# Mutating a minibinder against a DUF3168 domain-containing protein

The target is a DUF3168 domain-containing protein from Alphaproteobacteria.

Target sequence: MTAFAASQLQQAVFSLLKADGALSGRVTGIYDEPPADARPPYVAFGEGQVADASVKDRAGATIRFDVQVWSGEASQMDAKEIMALVDQVLGGSTPPVPGFDVTEIRLQSATVVRQFSESGSLYRGRLSYSARVFKAA

Starting binder sequence: NPNRPPSREYFFSLIGDLMDDSAAAGDRETYFRARRIYKRLRRGEASREELYAEFMALREAFQAR

Modelled complex:
Amino acid sequence: MTAFAASQLQQAVFSLLKADGALSGRVTGIYDEPPADARPPYVAFGEGQVADASVKDRAGATIRFDVQVWSGEASQMDAKEIMALVDQVLGGSTPPVPGFDVTEIRLQSATVVRQFSESGSLYRGRLSYSARVFKAA
Amino acid sequence: NPNRPPSREYFFSLIGDLMDDSAAAGDRETYFRARRIYKRLRRGEASREELYAEFMALREAFQAR
């Protein structure tokens, strides 16, 4: 149940991000796993975590997932602007996930770091989100 | 493909995230093992495929706690 729910939530999140015109117009791509030749700025998914959160007579899970923002600009401002667009799409949303009741997606943390790159300046934003899902009755 | 590692920069980012998460959880063993994978990747001391398999196992163990 939990692995399937996590996969379905990630697909729903991916669809929401792709559907947003401001975000999609701001980046070169939105990826599950970025291809090796992805050109910044782009969005990618990071790692996800699933923990059982069943209550009484409802099977449920807490799902944590990361959204990454990659930017090749000389400062972290570009990454931060794109992170704001991502959060405008996801924060507080309740994407439809067939077969599951989903709580609001909540931002847990957001950080930007300079990433090692042989090709020059590279910044990576990490947005960590959580939601709870329960099998629909 | 489960045997195909991600790109080098993306893989570094995943290892770094595990280091940060394990440090925040107080899991010193996971932190130092992730740091060792990071160093070996940077130094070319093992194939990316081998290191990615080690990383996935370590992350799975961390997430099970």

All structures and binding outcomes here are computed predictions, not experimental measurements.

## Q63L

Q: In the starting binder, our working design, Q63 on helix 3 hydrogen-bonds to the backbone of target G48 and rests against target Q49. Could Q63L give a tighter hold?

A: No, the predicted hold is looser, and Q63 stays. The mutant has no reliable modelled pose, but leucine's side chain cannot form that hydrogen bond, which may explain the loss.

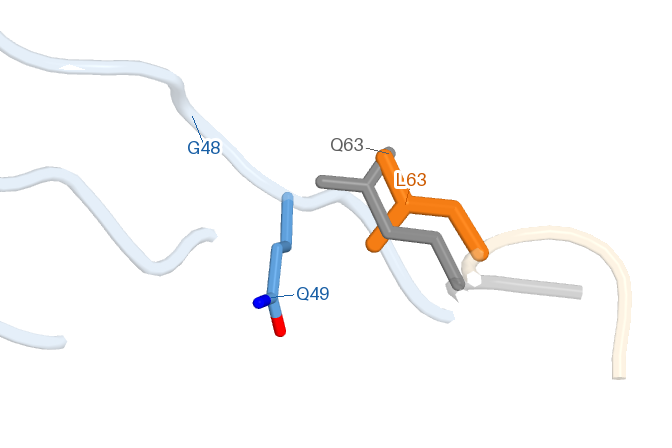
Q63L near target G48 and Q49, with the old side chain gray, the new one orange and target residues blue. These views use one predicted model apiece and draw its polar contacts as dashes; only those that persist from model to model count as bonds in the text.

## F12M

Q: Binder F12, on helix 1, only grazes target Q115. Does F12M send binding up, send it down or leave it flat?

A: Predicted binding goes up, and F12M joins the working design. The slimmer, more flexible methionine makes no lasting contact with the target, so the contacts do not explain the gain.

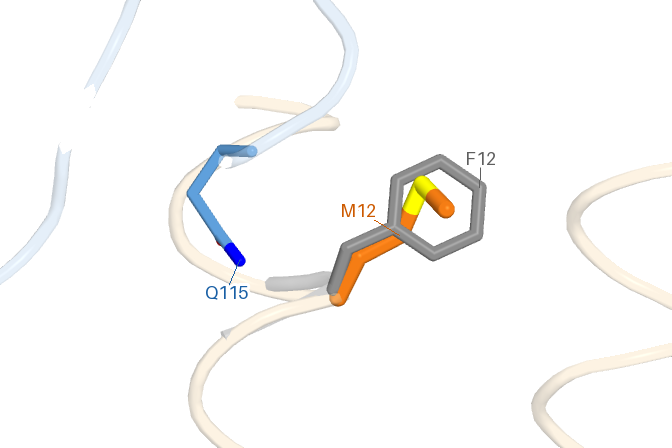
F12M beside target Q115.

## D17W

Q: Binder D17, on helix 1, forms salt bridges with target R124 and R126, leans on the latter and lies near the like-charged target D66. Where does D17W stand against the working design?

A: Far behind in predicted binding, with no dependable pose. Tryptophan removes the charge that pairs with the arginines, and its bulk probably fits poorly.

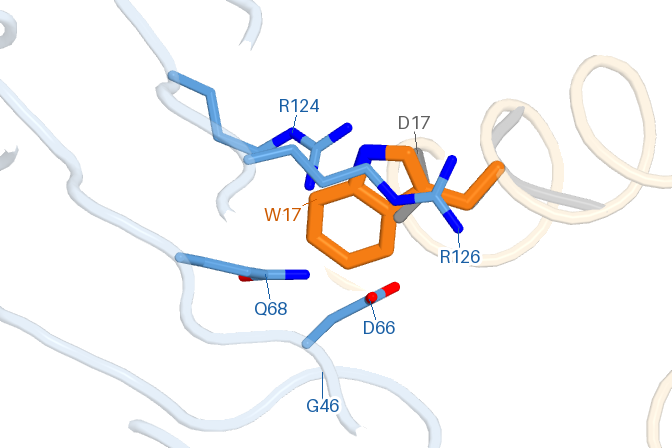
D17W overlaid on the earlier pose, near target D66, R124 and R126.

## S13L/Q63A

Q: Binder S13, on helix 1, hydrogen-bonds to target Q68 and nestles against target W70 and R124, while binder Q63 bonds to the backbone of target G48. Is binding increased, decreased or unchanged by S13L/Q63A?

A: Greatly decreased, by prediction, and the mutant's placement is uncertain. Both mutations remove hydrogen-bonding groups, so either could be responsible.

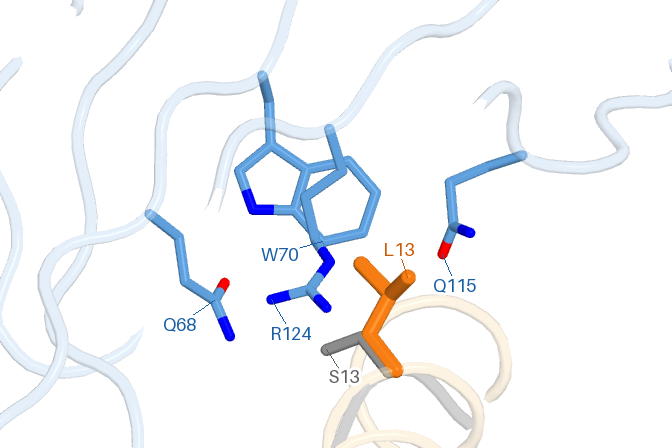
S13L overlaid on the earlier pose, near target Q68, W70 and R124.

## S7I

Q: Binder S7, in the loop before helix 1, touches target A36. Does the S7I mutant bind more tightly than the working design?

A: No, it is predicted to bind far less tightly and is set aside. No trustworthy pose emerges to explain why the larger, nonpolar side chain fares badly here.

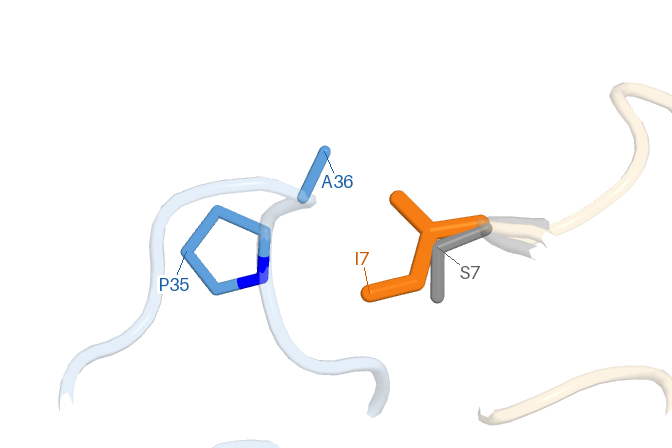
S7I overlaid on the earlier pose, near target P35 and A36.

## D20F

Q: Binder D20, on helix 1, just brushes target R126. Could D20F tighten the hold?

A: No, the computed hold is much looser, and the new contacts are uncertain. Even with little direct contact, aspartate may offer the arginine an electrostatic attraction that phenylalanine cannot.

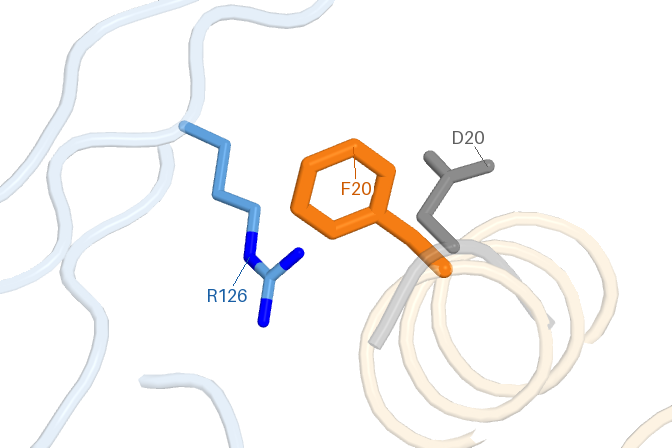
D20F beside target R126.

## S13D/L14A

Q: Binder S13 hydrogen-bonds to target Q68, and its helix 1 neighbor L14 lies against target G46. With S13D/L14A, is binding up, down or flat?

A: Sharply down in the prediction, with no clear binding pose. Aspartate may put a charge in a cramped spot, and alanine may leave a gap over the glycine, but their effects cannot be separated.

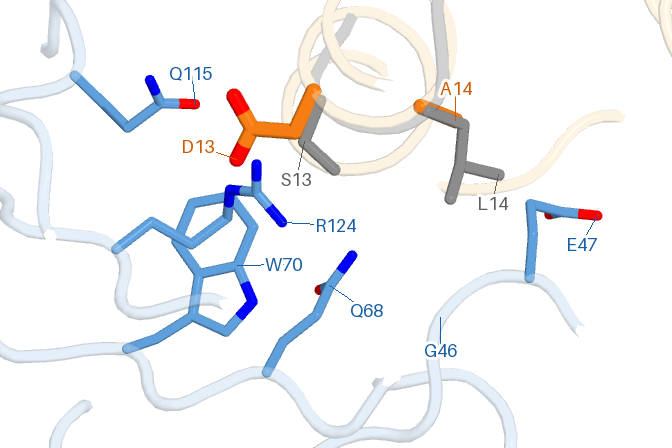
S13D/L14A overlaid on the earlier pose, near target G46, Q68, W70 and R124.

## F55Y

Q: Binder F55, on helix 3, has no consistent contact with the target. Where does F55Y place relative to the working design?

A: Ahead in predicted binding, so it is carried forward alongside F12M. Y55 hydrogen-bonds to target E47 and packs against it. Tyrosine adds only a hydroxyl, which probably lets the ring engage this carboxylate on a target strand.

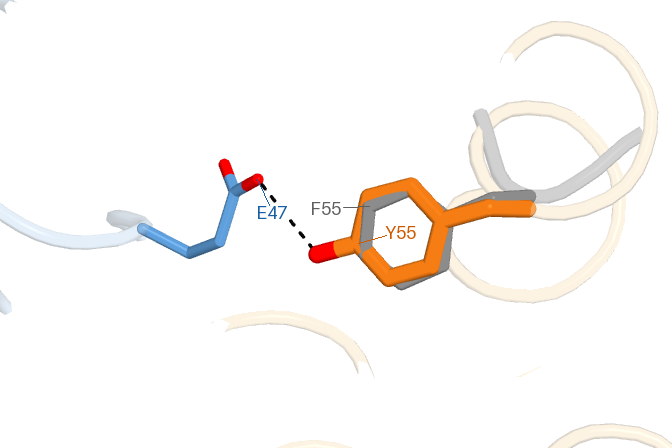
F55Y beside target E47.

## E9S/D17E

Q: On binder helix 1, E9 touches target S117, and D17 pairs with target R124 and R126. Does E9S/D17E increase binding, decrease it or leave it unchanged?

A: Predicted binding decreases greatly, leaving no reliable pose. Glutamate keeps the charge at position 17 but may reach too far, while serine at position 9 loses both length and charge. Neither can be blamed alone.

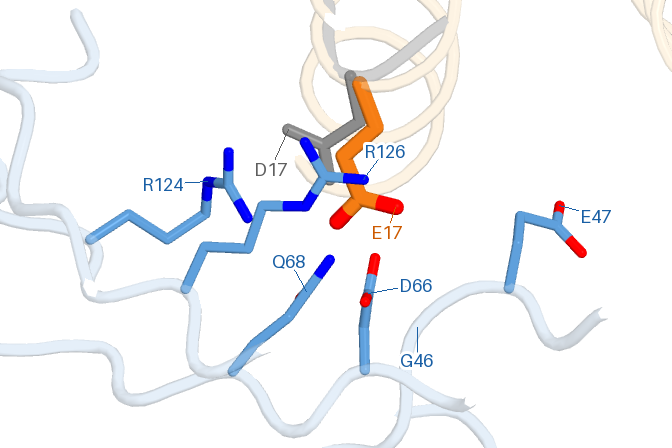
D17E overlaid on the earlier pose, near target D66, R124 and R126.

## S13T/Q63M

Q: Binder S13 and Q63 hydrogen-bond to target Q68 and the backbone of target G48, respectively. Does S13T/Q63M bind more tightly than the working design?

A: No, it is expected to bind much less tightly, and its position is unresolved. Threonine adds a methyl group and methionine lacks glutamine's amide, so either might disturb a hydrogen bond.

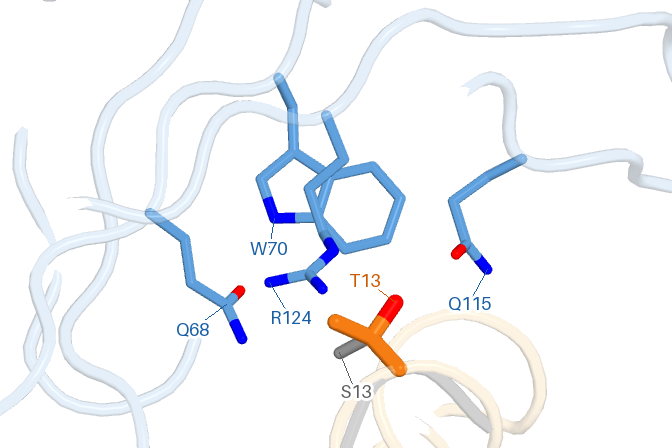
S13T overlaid on the earlier pose, near target Q68, W70 and R124.

## S13T

Q: Binder S13 sits among target Q68, W70 and R124. Could S13T alone give a firmer grip?

A: No, the modelled grip is far weaker, with no convincing pose. This mutation is therefore enough for a large loss without Q63M. The hydroxyl survives, which suggests that the added branch crowds the site or suits the helix poorly.

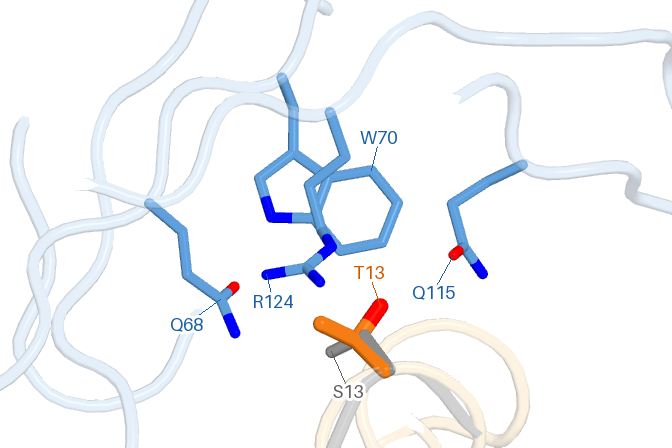
S13T overlaid on the earlier pose, near target Q68, W70, Q115 and R124.

## S13V

Q: S13V replaces the binder serine that bonds to target Q68 with a nonpolar residue shaped like threonine. Is binding up, down or flat?

A: Far down, as computed, and the new contacts cannot be assigned. Every replacement tried at position 13 is larger than serine, so limited room is a plausible common cause. Valine also lacks the hydroxyl.

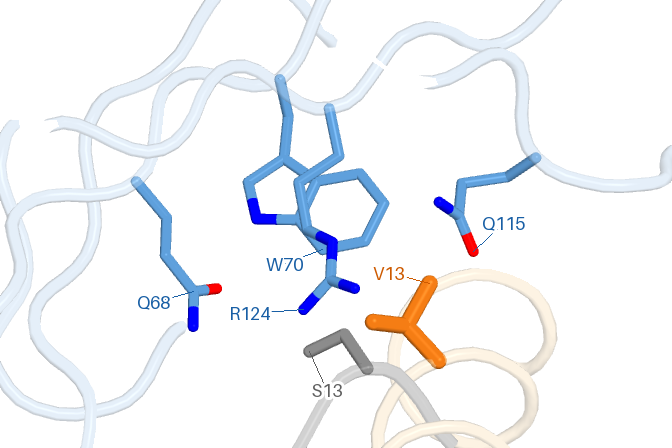
S13V among target Q68, W70, Q115 and R124.

## S7I/M56R

Q: Binder S7 rests on target A36, while binder M56, on helix 3, makes no regular target contact. Is S7I/M56R ahead of, behind or level with the working design?

A: Ahead in predicted binding, and both mutations are kept. I7 lies against target P34 and A36, a nonpolar loop patch that plausibly suits isoleucine. R56 makes no stable target contact, and binder S13 stops packing against target R124.

S7I alone fared much worse in a design lacking both Y55 and R56. Its effect may depend on those residues, and neither new mutation can take sole credit.

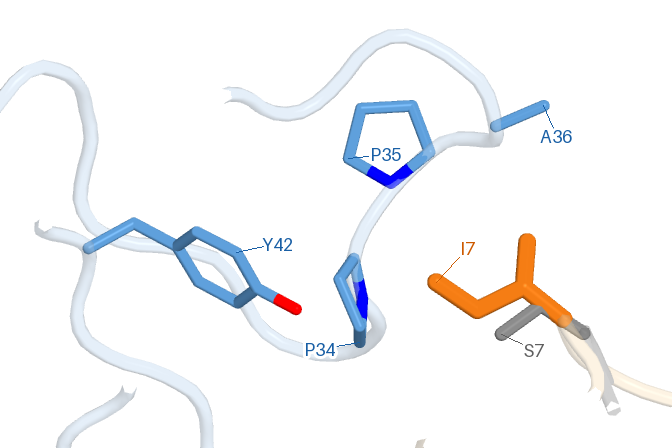
S7I near target P34, P35, A36 and Y42.

## E9Q

Q: Binder E9 now lies against target W70 and S117. Is binding increased, decreased or unchanged with E9Q?

A: Strongly decreased in the prediction, without a settled pose. Glutamine is nearly the same size but neutral, so the charge seems to matter. E9 has no salt bridge to the target, however, and the contacts leave the reason open.

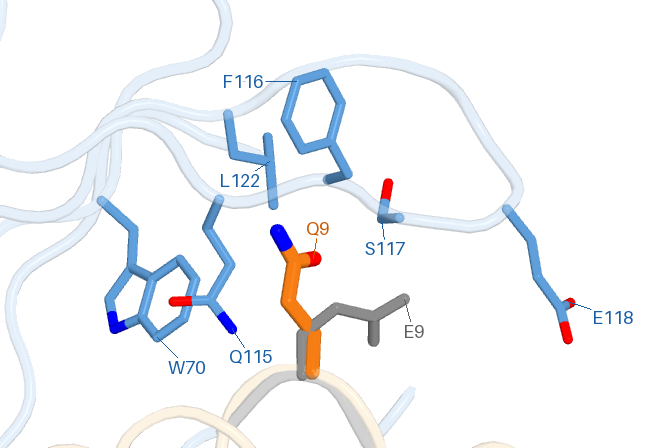
E9Q overlaid on the earlier pose, near target W70, S117 and L122.

## L14E

Q: Binder L14 now makes only glancing contact with target G46, E47 and Q68. Does L14E bind more tightly than the working design?

A: No, predicted binding is far weaker, and the pose is uncertain. Glutamate may repel target E47, or the binder may need leucine for its own packing.

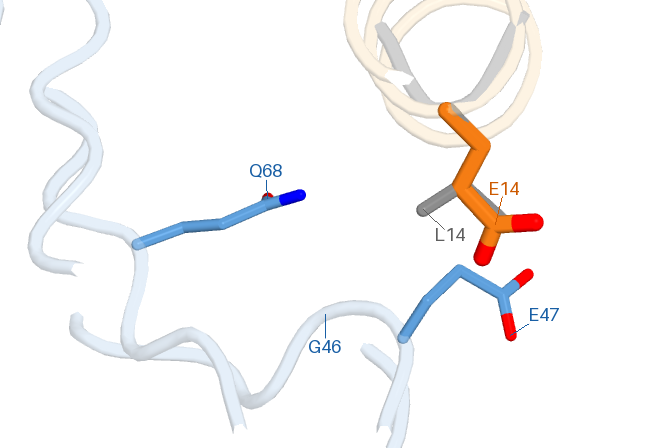
L14E overlaid on the earlier pose, near target G46, E47 and Q68.

## Y55N/R56H

Q: Binder Y55 hydrogen-bonds to target E47, while binder R56 has no persistent target partner. Could Y55N/R56H strengthen the hold?

A: No, the predicted hold is much looser, with no dependable placement. Asparagine is probably too short to replace tyrosine's contact, although losing arginine's charge could also contribute.

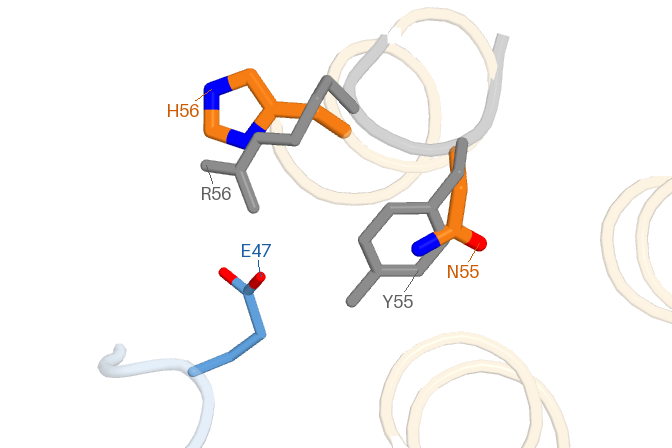
Y55N/R56H with target E47.

## R4E/L14I

Q: Binder R4, in the opening loop, makes no sustained target contact, and binder L14 skims target G46, E47 and Q68. With R4E/L14I, is binding up, down or flat?

A: Steeply down by prediction, with no reliable pose, so neither mutation is kept. The reversed charge might be repelled by the target's acidic loop residues, or isoleucine's branching might fit the helix poorly. The cause is not isolated.

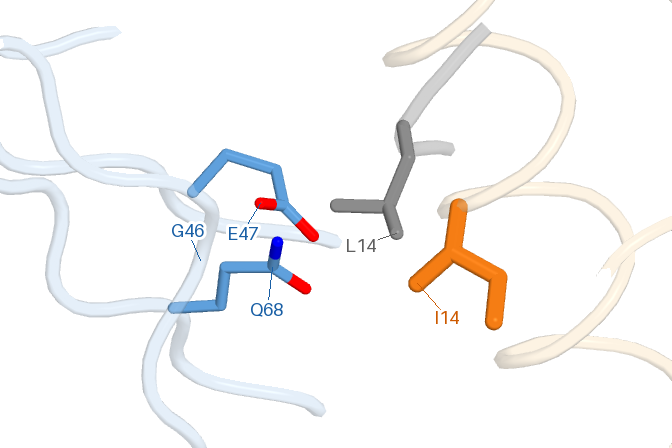
L14I near target G46, E47 and Q68.

## The final design

The best design carries S7I/F12M/F55Y/M56R. It ranks far above the start in predicted binding, and its interface is modelled with confidence.

Final sequence: NPNRPPIREYFMSLIGDLMDDSAAAGDRETYFRARRIYKRLRRGEASREELYAEYRALREAFQAR

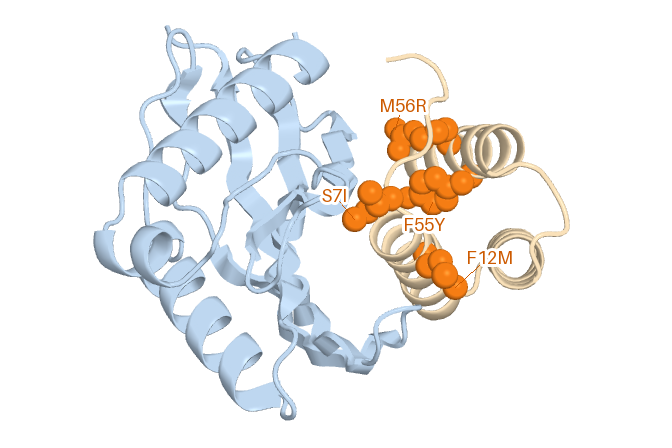
The whole final complex, with the target pale blue, the binder pale orange and the side chains of S7I/F12M/F55Y/M56R as orange spheres.

## What this target wants from a binder

On binder helix 1, the predictions favor a small serine at position 13, bonded to target Q68 beside target W70. They also favor acidic residues facing the target's arginines: D17 for R124 and R126, with D20 and D21 near R126. Glutamate is preferred at binder position 9 and leucine at 14. Binder Y10 contacts target E33, P34 and Q68 and bonds to the backbone of target F45, though it, like D21, is untested by mutation.

On helix 3, the predictions favor hydrogen-bonding side chains that reach the target's strand: Y55 to target E47 and Q63 to the backbone of target G48. Binder R59 also rests on target E47. In the binder loop, nonpolar I7 covers target P34 and A36, but is favored only in the design that also has Y55 and R56. Binder M12 is preferred over phenylalanine for reasons the contacts do not show.

The predictions argue against enlarging binder position 13, placing aromatic residues at 17 or 20, neutralizing 9, putting a negative charge at 14, or trading the amide at 63 for a nonpolar side chain.